The target is a universal stress protein from Hippea.

Target sequence: MNGISVRKILAPTDLSEASIYALSYAKAMSDKFDAKLYIYHCITDINSYVGYVPSFPAEQIVNSLREEAIKEIEHIRNRYNIQDAEVVIEVGEAAKSIVEFSKKNGIDIIVMGAHGRSGLERFMFGSVTEKVMRLSEIPVLVVKTPH

Starting binder sequence: DDEDDELEAVIRRVEQAIQDAAERRNRDDDIAAVIEFLLFLMRRIKRADRRERRLYLIALRIALEFLERLQ

The two are predicted to dock like this:
Amino acid sequence: MNGISVRKILAPTDLSEASIYALSYAKAMSDKFDAKLYIYHCITDINSYVGYVPSFPAEQIVNSLREEAIKEIEHIRNRYNIQDAEVVIEVGEAAKSIVEFSKKNGIDIIVMGAHGRSGLERFMFGSVTEKVMRLSEIPVLVVKTPH
Amino acid sequence: DDEDDELEAVIRRVEQAIQDAAERRNRDDDIAAVIEFLLFLMRRIKRADRRERRLYLIALRIALEFLERLQ
Repeated sequence: MNGISVRKILAPTDLSEASIYALSYAKAMSDKFDAKLYIYHCITDINSYVGYVPSFPAEQIVNSLREEAIKEIEHIRNRYNIQDAEVVIEVGEAAKSIVEFSKKNGIDIIVMGAHGRSGLERFMFGSVTEKVMRLSEIPVLVVKTPH
Repeated sequence: DDEDDELEAVIRRVEQAIQDAAERRNRDDDIAAVIEFLLFLMRRIKRADRRERRLYLIALRIALEFLERLQ
């Protein structure tokens, strides 16, 4: 009896290899704690670029990105045997959206990749990861890819 | 390789559309905004792996077709 309960795990992904590597840790934790796993993907809100352009097909772009992200995440779930995870795709600013989803849904821990650049910048975190670490009031497990 | 050929073809079309706008001396704010979005997508594709690249390419094609119709 540890006094800590992990029932819901959020695993954000930008579909990069680094985020998929972090997802493997999230899956292992989900199995160990018998916790619900959420695979979370955020589509960039493009209205900051083209929101005022008349007739620009913003909804077509977002819908097409959502459809492709669903397909890619389904391939990942099947390839890595994570079929029991719930898939969540939202549109917005990634770090804020991740934190807001975690509060609204009672997430106990966020598991995400470090998103370091090349090995040349060993101590840098990706901008989304850094911001989530700063904004989150729940634990964030940051998974670094092997060197 | 079919994906690599497709990517190069789309990049050439983006570059041509930007050049066409410059040659016309088109100062339309809408055209400039779409070009800025295309350049944003191009920067993302540059750093993306295969899965991410596929997503950005979808957005790039749709935005490019829009720009080509504006001109």

All structures and changes in binding described here are computed predictions, not measurements.

Round 1 tries D29M/A33L/F40S/A63I, which ranks worse than the starting design. On the binder's second helix, L33 adds target V53 to its contact with Y52, while M29 finds no steady partner. On the third helix, I63 reaches target I61 as well as F56. Serine at 40, however, gives up the phenylalanine's contact with target Y49. That loss may outweigh the gains, though the mutations are not tested separately.

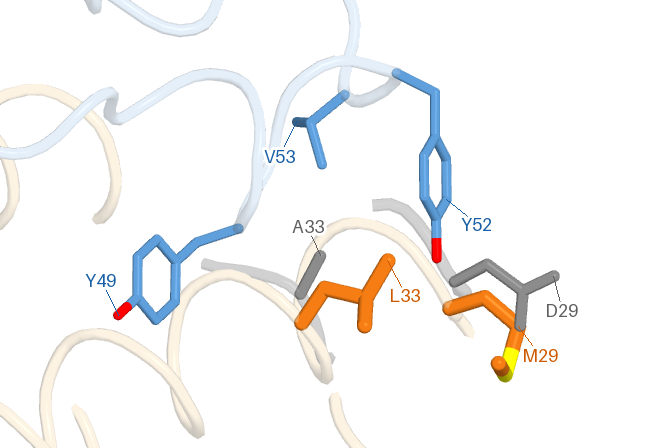
A33L and D29M near target Y49, Y52 and V53, with old side chains gray, new ones orange and target residues blue. Here and below, any dashes link polar atoms that lie close in one sampled model; the text follows the consensus of the predictions, so the two can differ.

In round 2, D29S/R51K/L55Q/A63K ranks far worse, and no reliable complex is modelled. In the starting design, binder L55 lies against target L15, L65, E68 and A69, and A63 touches F56, so polar replacements probably suit these largely hydrophobic spots poorly. Lysine may also fail to reproduce binder R51's salt bridge to target E72.

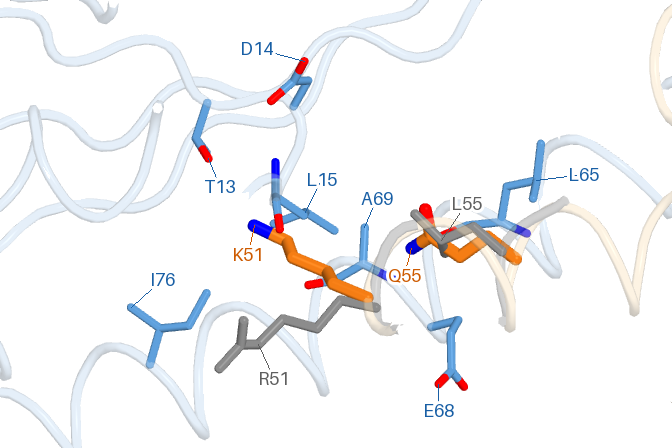
L55Q and R51K superimposed on the earlier pose, near target L15, L65, E68, A69 and I76.

Round 3 makes the single mutation V34M, which is predicted to be very harmful. The valine, on the second helix, touches both V53 and F56 in a target loop, whereas methionine keeps only F56. The penalty is large for such a modest change in contacts, suggesting a snug site that suits a short, branched side chain.

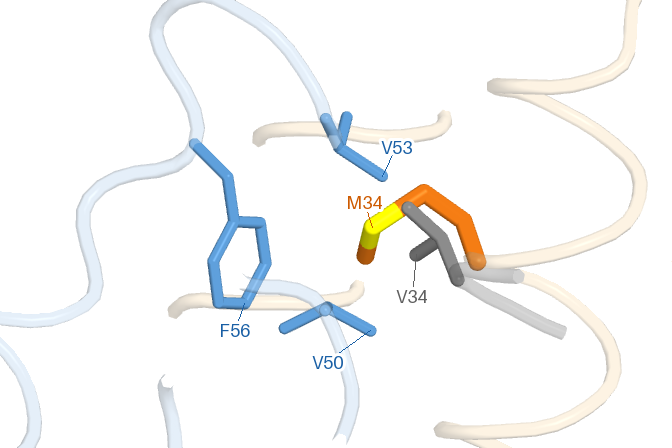
V34M beside target V50, V53 and F56.

D29E/D30P/V34L/L55E, in round 4, ranks far worse and leaves the binder without a credible placement. Glutamate at 55 would put a charge among target leucines and beside the acidic E68. Proline could also disturb the second helix where binder D30 meets target V53, and the sensitive V34 changes again.

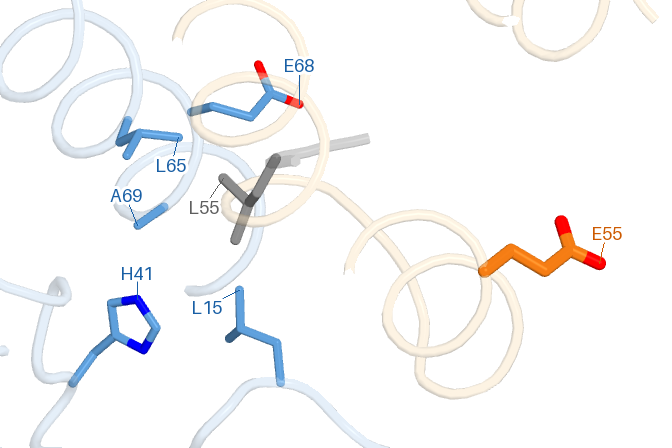
L55E overlaid on the earlier pose, among target L15, H41, L65, E68 and A69.

Round 5 tests E52Q, and the design ranks better. The glutamate, early in the binder's third helix, sits close to the like charge of target D14. Glutamine is similar in size but neutral, and its amide can donate hydrogen bonds. It bonds to both the side chain and backbone of D14 and rests against L15 and S16. Exchanging repulsion for hydrogen bonds is the likely benefit, and this design becomes the current lead.

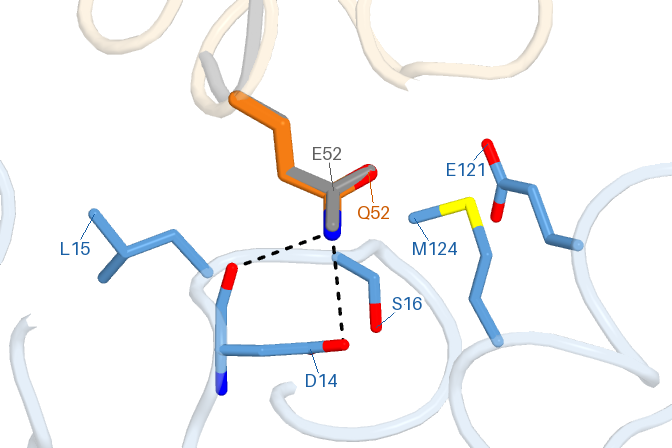
E52Q beside target D14, L15 and S16.

Against that lead, round 6's F40W/K46D/Y56F/I62E ranks far worse, with no dependable binding mode. Binder K46 and Y56 have no steady target contacts to lose, and tryptophan keeps position 40 aromatic. I62E is the likeliest culprit, since it puts a charge where the isoleucine lies against target P57, Q60 and I61.

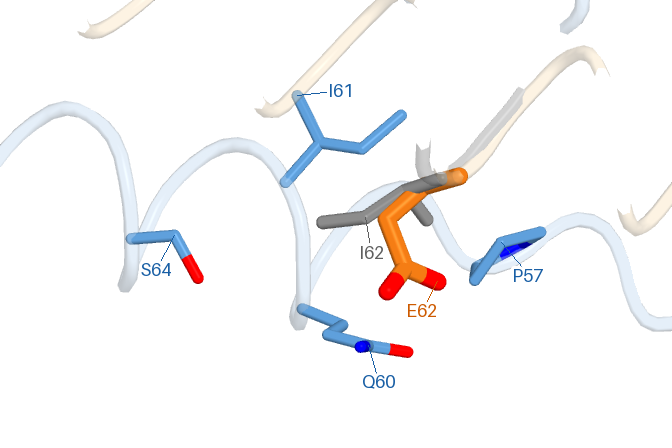
I62E placed on the earlier pose, near target P57, Q60, I61 and S64.

Q71L, in round 7, is predicted to be harmless but no help, so it is not kept. Neither side chain at the binder's C-terminus makes lasting contact with the target.

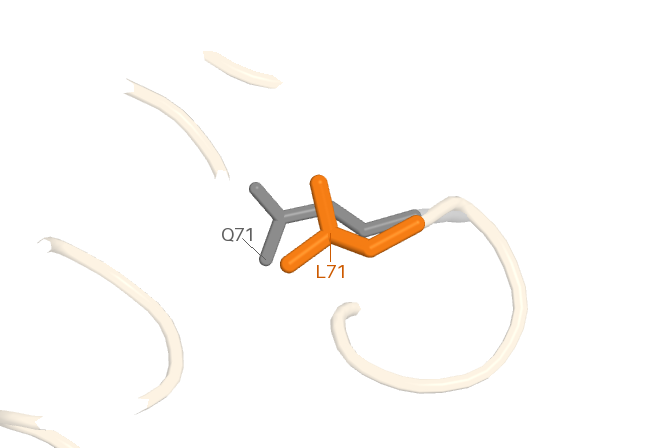
Q71L, with no target residue near enough to be drawn.

Round 8 brings V14S/A48G/D49G/E65K, which ranks about level with the current lead and is set aside. Of these binder positions, only loop residue D49 engages the target, touching S16 and hydrogen bonding to the E17 backbone while sitting near that residue's negative charge. Glycine removes the contacts and the repulsion together, which may roughly cancel. Elsewhere, binder F37 gains target I61, while binder Q52 loses one bond to D14.

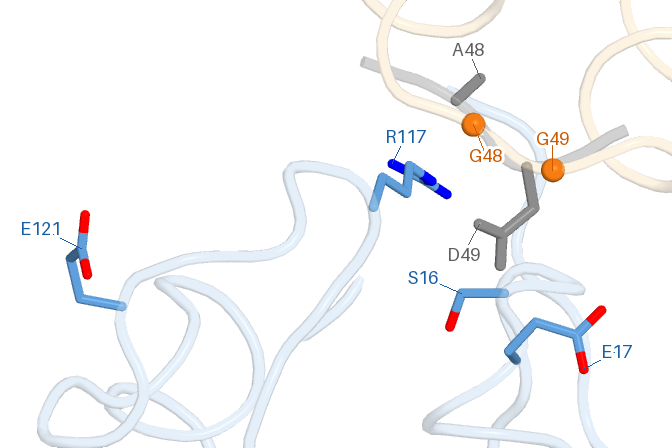
D49G and A48G near target S16, E17, R117 and E121.

The ranking also holds steady for F40M/R44M/R47I/R54K in round 9, leaving the current lead in place. Binder M40 still touches target Y49, and K54 preserves the salt bridge to E72. M44 reaches target M124, while I47 keeps the arginine's contact with L120 and adds a backbone hydrogen bond to R117. These additions bring no net predicted gain, and the contacts do not show why.

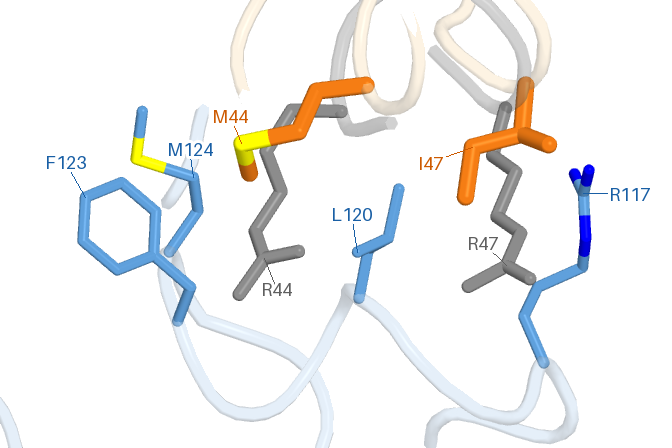
R47I and R44M near target R117, L120, F123 and M124.

Round 10, F37E/I62F/A63P/F66L, ranks far worse and yields no trustworthy complex. Binder F37 normally nestles among target I46, Y49, V50 and F56, a hydrophobic patch where glutamate would be costly to bury. Proline at 63 could also distort the third helix, just as neighbouring positions 62 and 66 change shape.

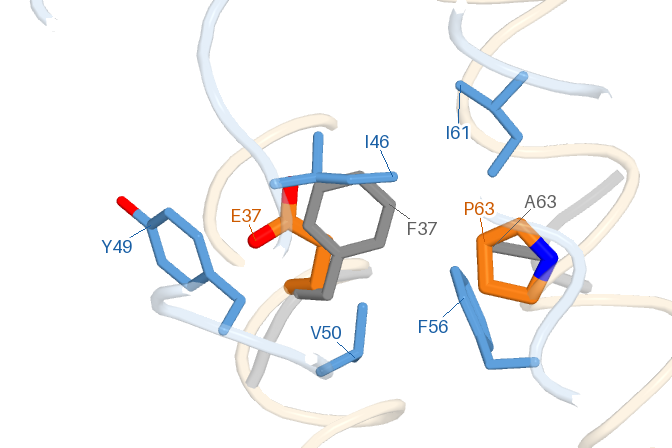
F37E and A63P superimposed on the earlier pose, near target I46, Y49, V50, F56 and I61.

In round 11, D49L/R51Y/R54K/I62M is predicted to be harmful. Binder R51 forms salt bridges with target E17 and E72 in the current lead; tyrosine lies against I20, E72 and I76 but cannot pair charges. Binder L49 loses the hydrogen bond to E17, and M62 loses target P57. Since K54 keeps its salt bridge, the cost probably comes from those other changes.

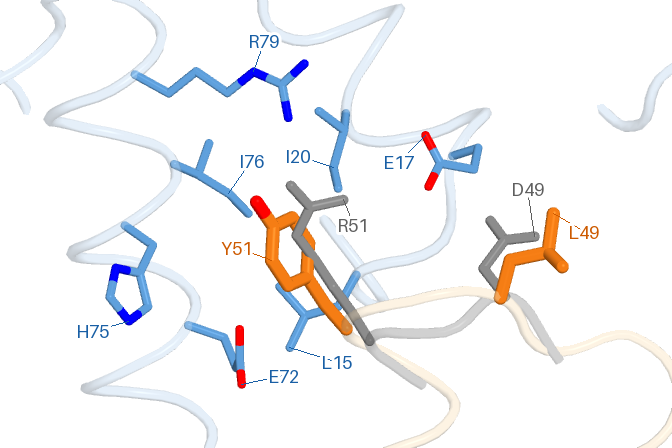
R51Y and D49L near target L15, E17, I20, E72, I76 and R79.

With D49L/R51Q/Q52K/I62V, round 12 ranks far worse. Binder Q51 only grazes target L15 and has neither of the arginine's salt bridges, and binder R54 loses its bridge to E72 as well. K52 trades the glutamine's hydrogen bonds for a salt bridge to target D14, while V62 keeps the isoleucine's partners. The new charge pair apparently cannot make up for those lost.

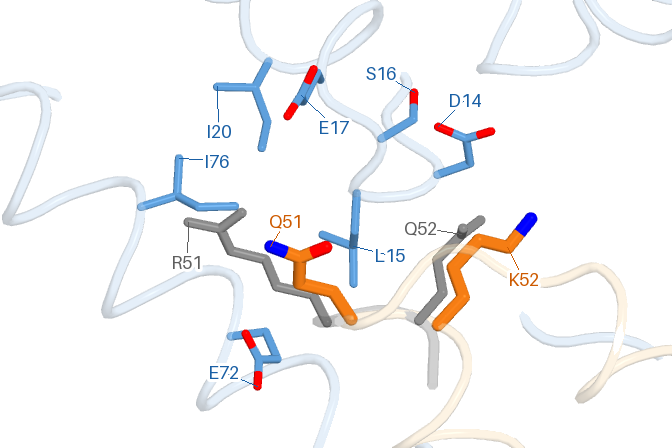
R51Q and Q52K near target D14, L15, S16, E17 and E72.

Round 13 changes only Q52L and ranks worse. Leucine still touches target L15 and S16 and reaches R117, but its side chain cannot hydrogen bond to D14. As leucine is also uncharged, this suggests that glutamine contributes through its hydrogen bonds, beyond simply removing the original repulsion.

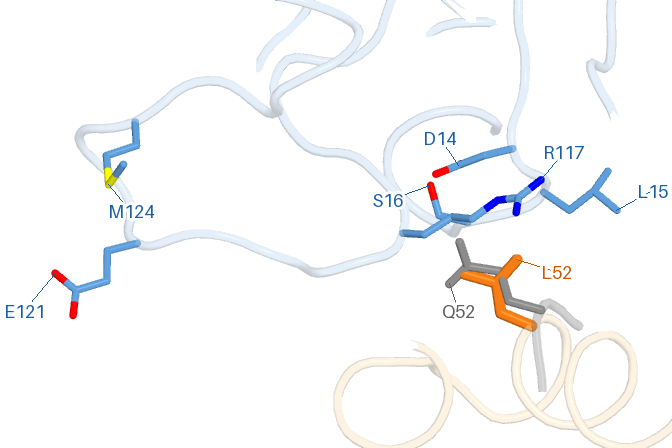
Q52L beside target D14, L15, S16 and R117.

R69Q makes essentially no difference to the ranking in round 14 and is not carried forward. Neither residue, near the end of the third helix, engages the target steadily. Binder R44 and Y56 pick up contacts with target R117, without any evident benefit.

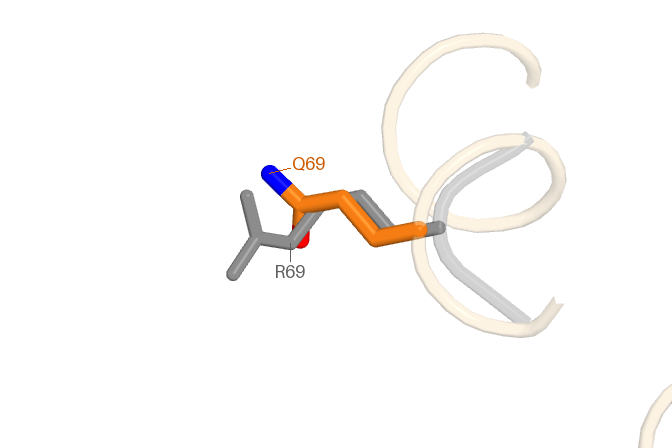
R69Q, with no target residue within drawing range.

Round 15 combines F40I/A48R/D49Y/L55K and ranks far worse, with no convincing docked structure. Lysine at 55 might seem a partner for target E68, but it would also bring charge against L15 and L65. Glutamine, glutamate and lysine here have each accompanied a large drop, which points to a need for hydrophobicity, although each came with other mutations.

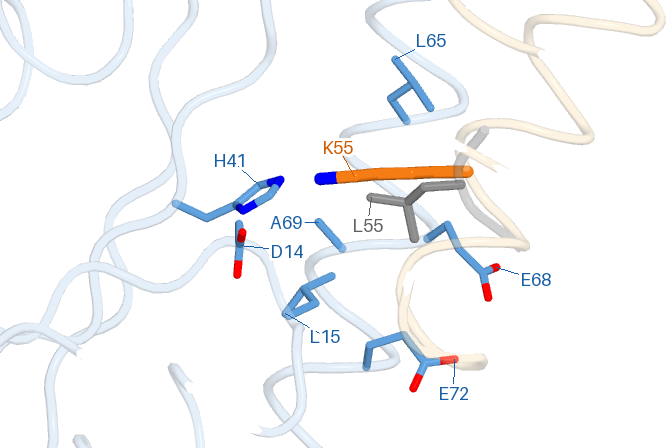
L55K overlaid on the earlier pose, near target L15, L65, E68, A69 and E72.

A33D is predicted to be harmless in round 16, though it offers no gain and is dropped. The alanine touches target Y52, and the aspartate touches V53 instead. This second-helix position probably lies at the rim, where a charge can stay in water.

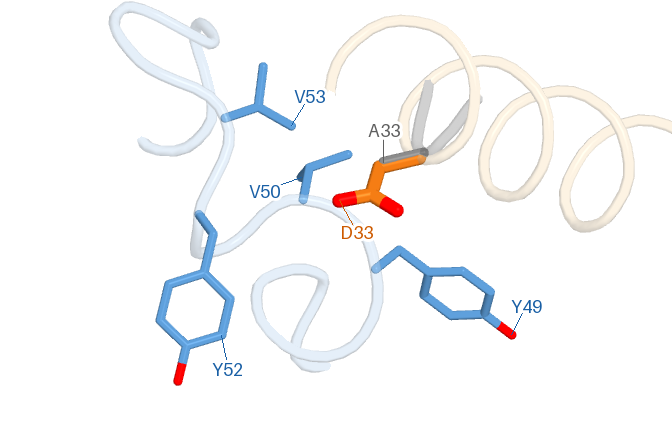
A33D near target Y49, V50, Y52 and V53.

For round 17, D29Q/R47V/Q52H/R54P ranks far worse. Binder H52 hydrogen bonds to the target L15 backbone in place of D14, and V47 touches R117 in place of L120. Proline at 54 removes a salt bridge to target E72, and binder R51 slips off I20 and loses its close fit against E72. The proline may be unsettling the start of the third helix.

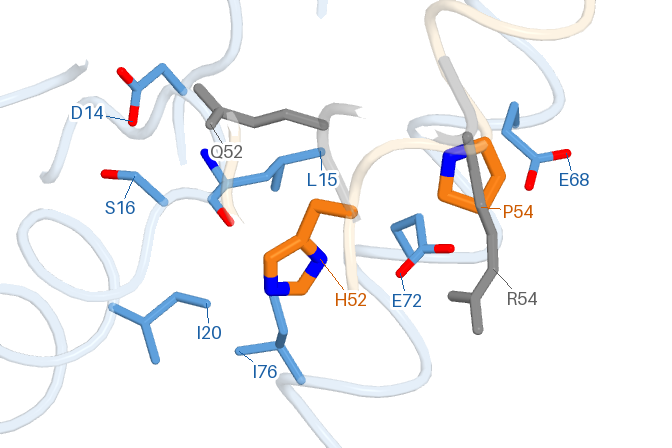
Q52H and R54P near target D14, L15, S16, E68 and E72.

Round 18 introduces D29P/F37Y/F40W/R44K, which is predicted to be helpful and becomes the current lead. Binder Y37 keeps the phenylalanine's contacts with target I46, Y49, V50 and F56. The larger W40 stays against target Y49, adds a hydrogen bond to it and extends to T44, while P29 and K44 have no steady partners. Tryptophan is the most plausible source of the gain, though it is not isolated. Its presence here also suggests that round 6 suffered from its other mutations.

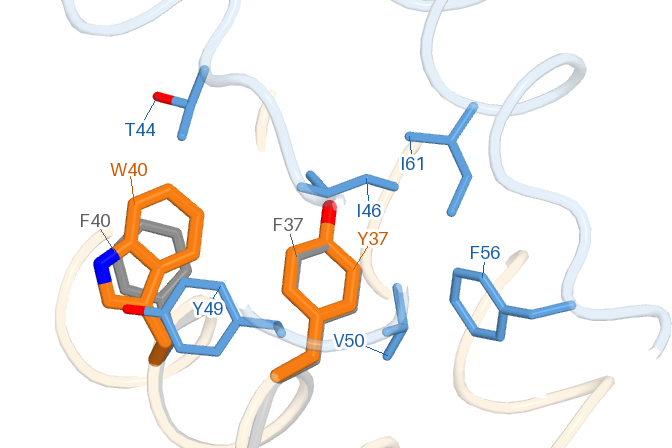
F37Y and F40W against target T44, I46, Y49, V50 and F56.

In round 19, F66L ranks worse than the new lead. The phenylalanine, late in the third helix, spans target V53, S55, F56 and P57. Leucine no longer reaches V53, so hydrophobicity alone seems insufficient without the ring's breadth.

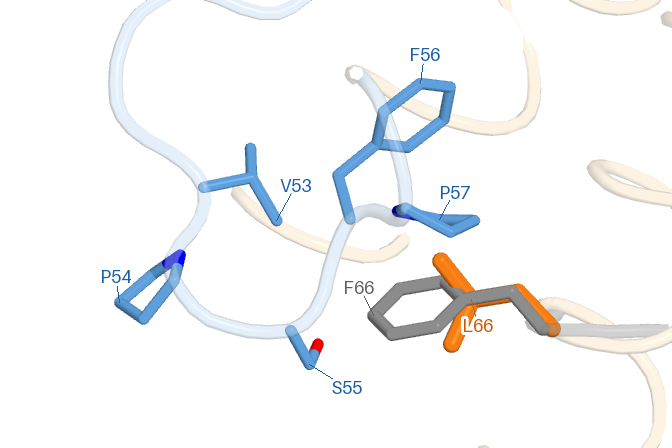
F66L beside target V53, S55, F56 and P57.

The best design overall is the one from round 18, carrying D29P/F37Y/F40W/R44K/E52Q. It ranks better than the start, and its interface is modelled with confidence.

Final binder sequence: DDEDDELEAVIRRVEQAIQDAAERRNRDPDIAAVIEYLLWLMRKIKRADRRQRRLYLIALRIALEFLERLQ

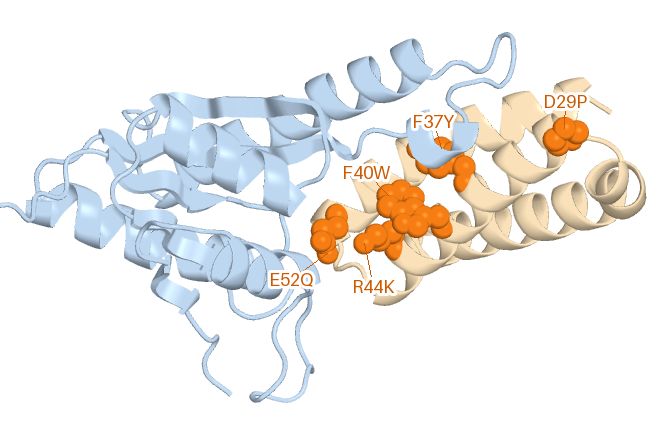
The final complex, with the target pale blue, the binder pale orange and side chains that differ from the start shown as orange spheres.

The predictions favor a binder that fits closely over the target's hydrophobic stretch from I46 to I61. That means a compact valine at binder position 34, aromatic rings at 37 and 66, isoleucine at 62 and a small nonpolar residue at 63. At 40, the best design uses tryptophan to both cover and hydrogen bond to target Y49. Binder position 55 appears to need a hydrophobic residue such as leucine against target L15 and L65.

Along the target's acidic edge, the models prefer a neutral hydrogen-bonding glutamine at binder 52 facing D14, with arginine at 51 and arginine or lysine at 54 facing E72. Binder positions 33, 69 and 71 tolerate the single changes tried. The predictions argue against methionine at 34, leucine at 52 or 66, and an acid facing target D14. Less directly, because these came in combinations, they also discourage charges at binder 37, 55 or 62 and prolines within the third helix.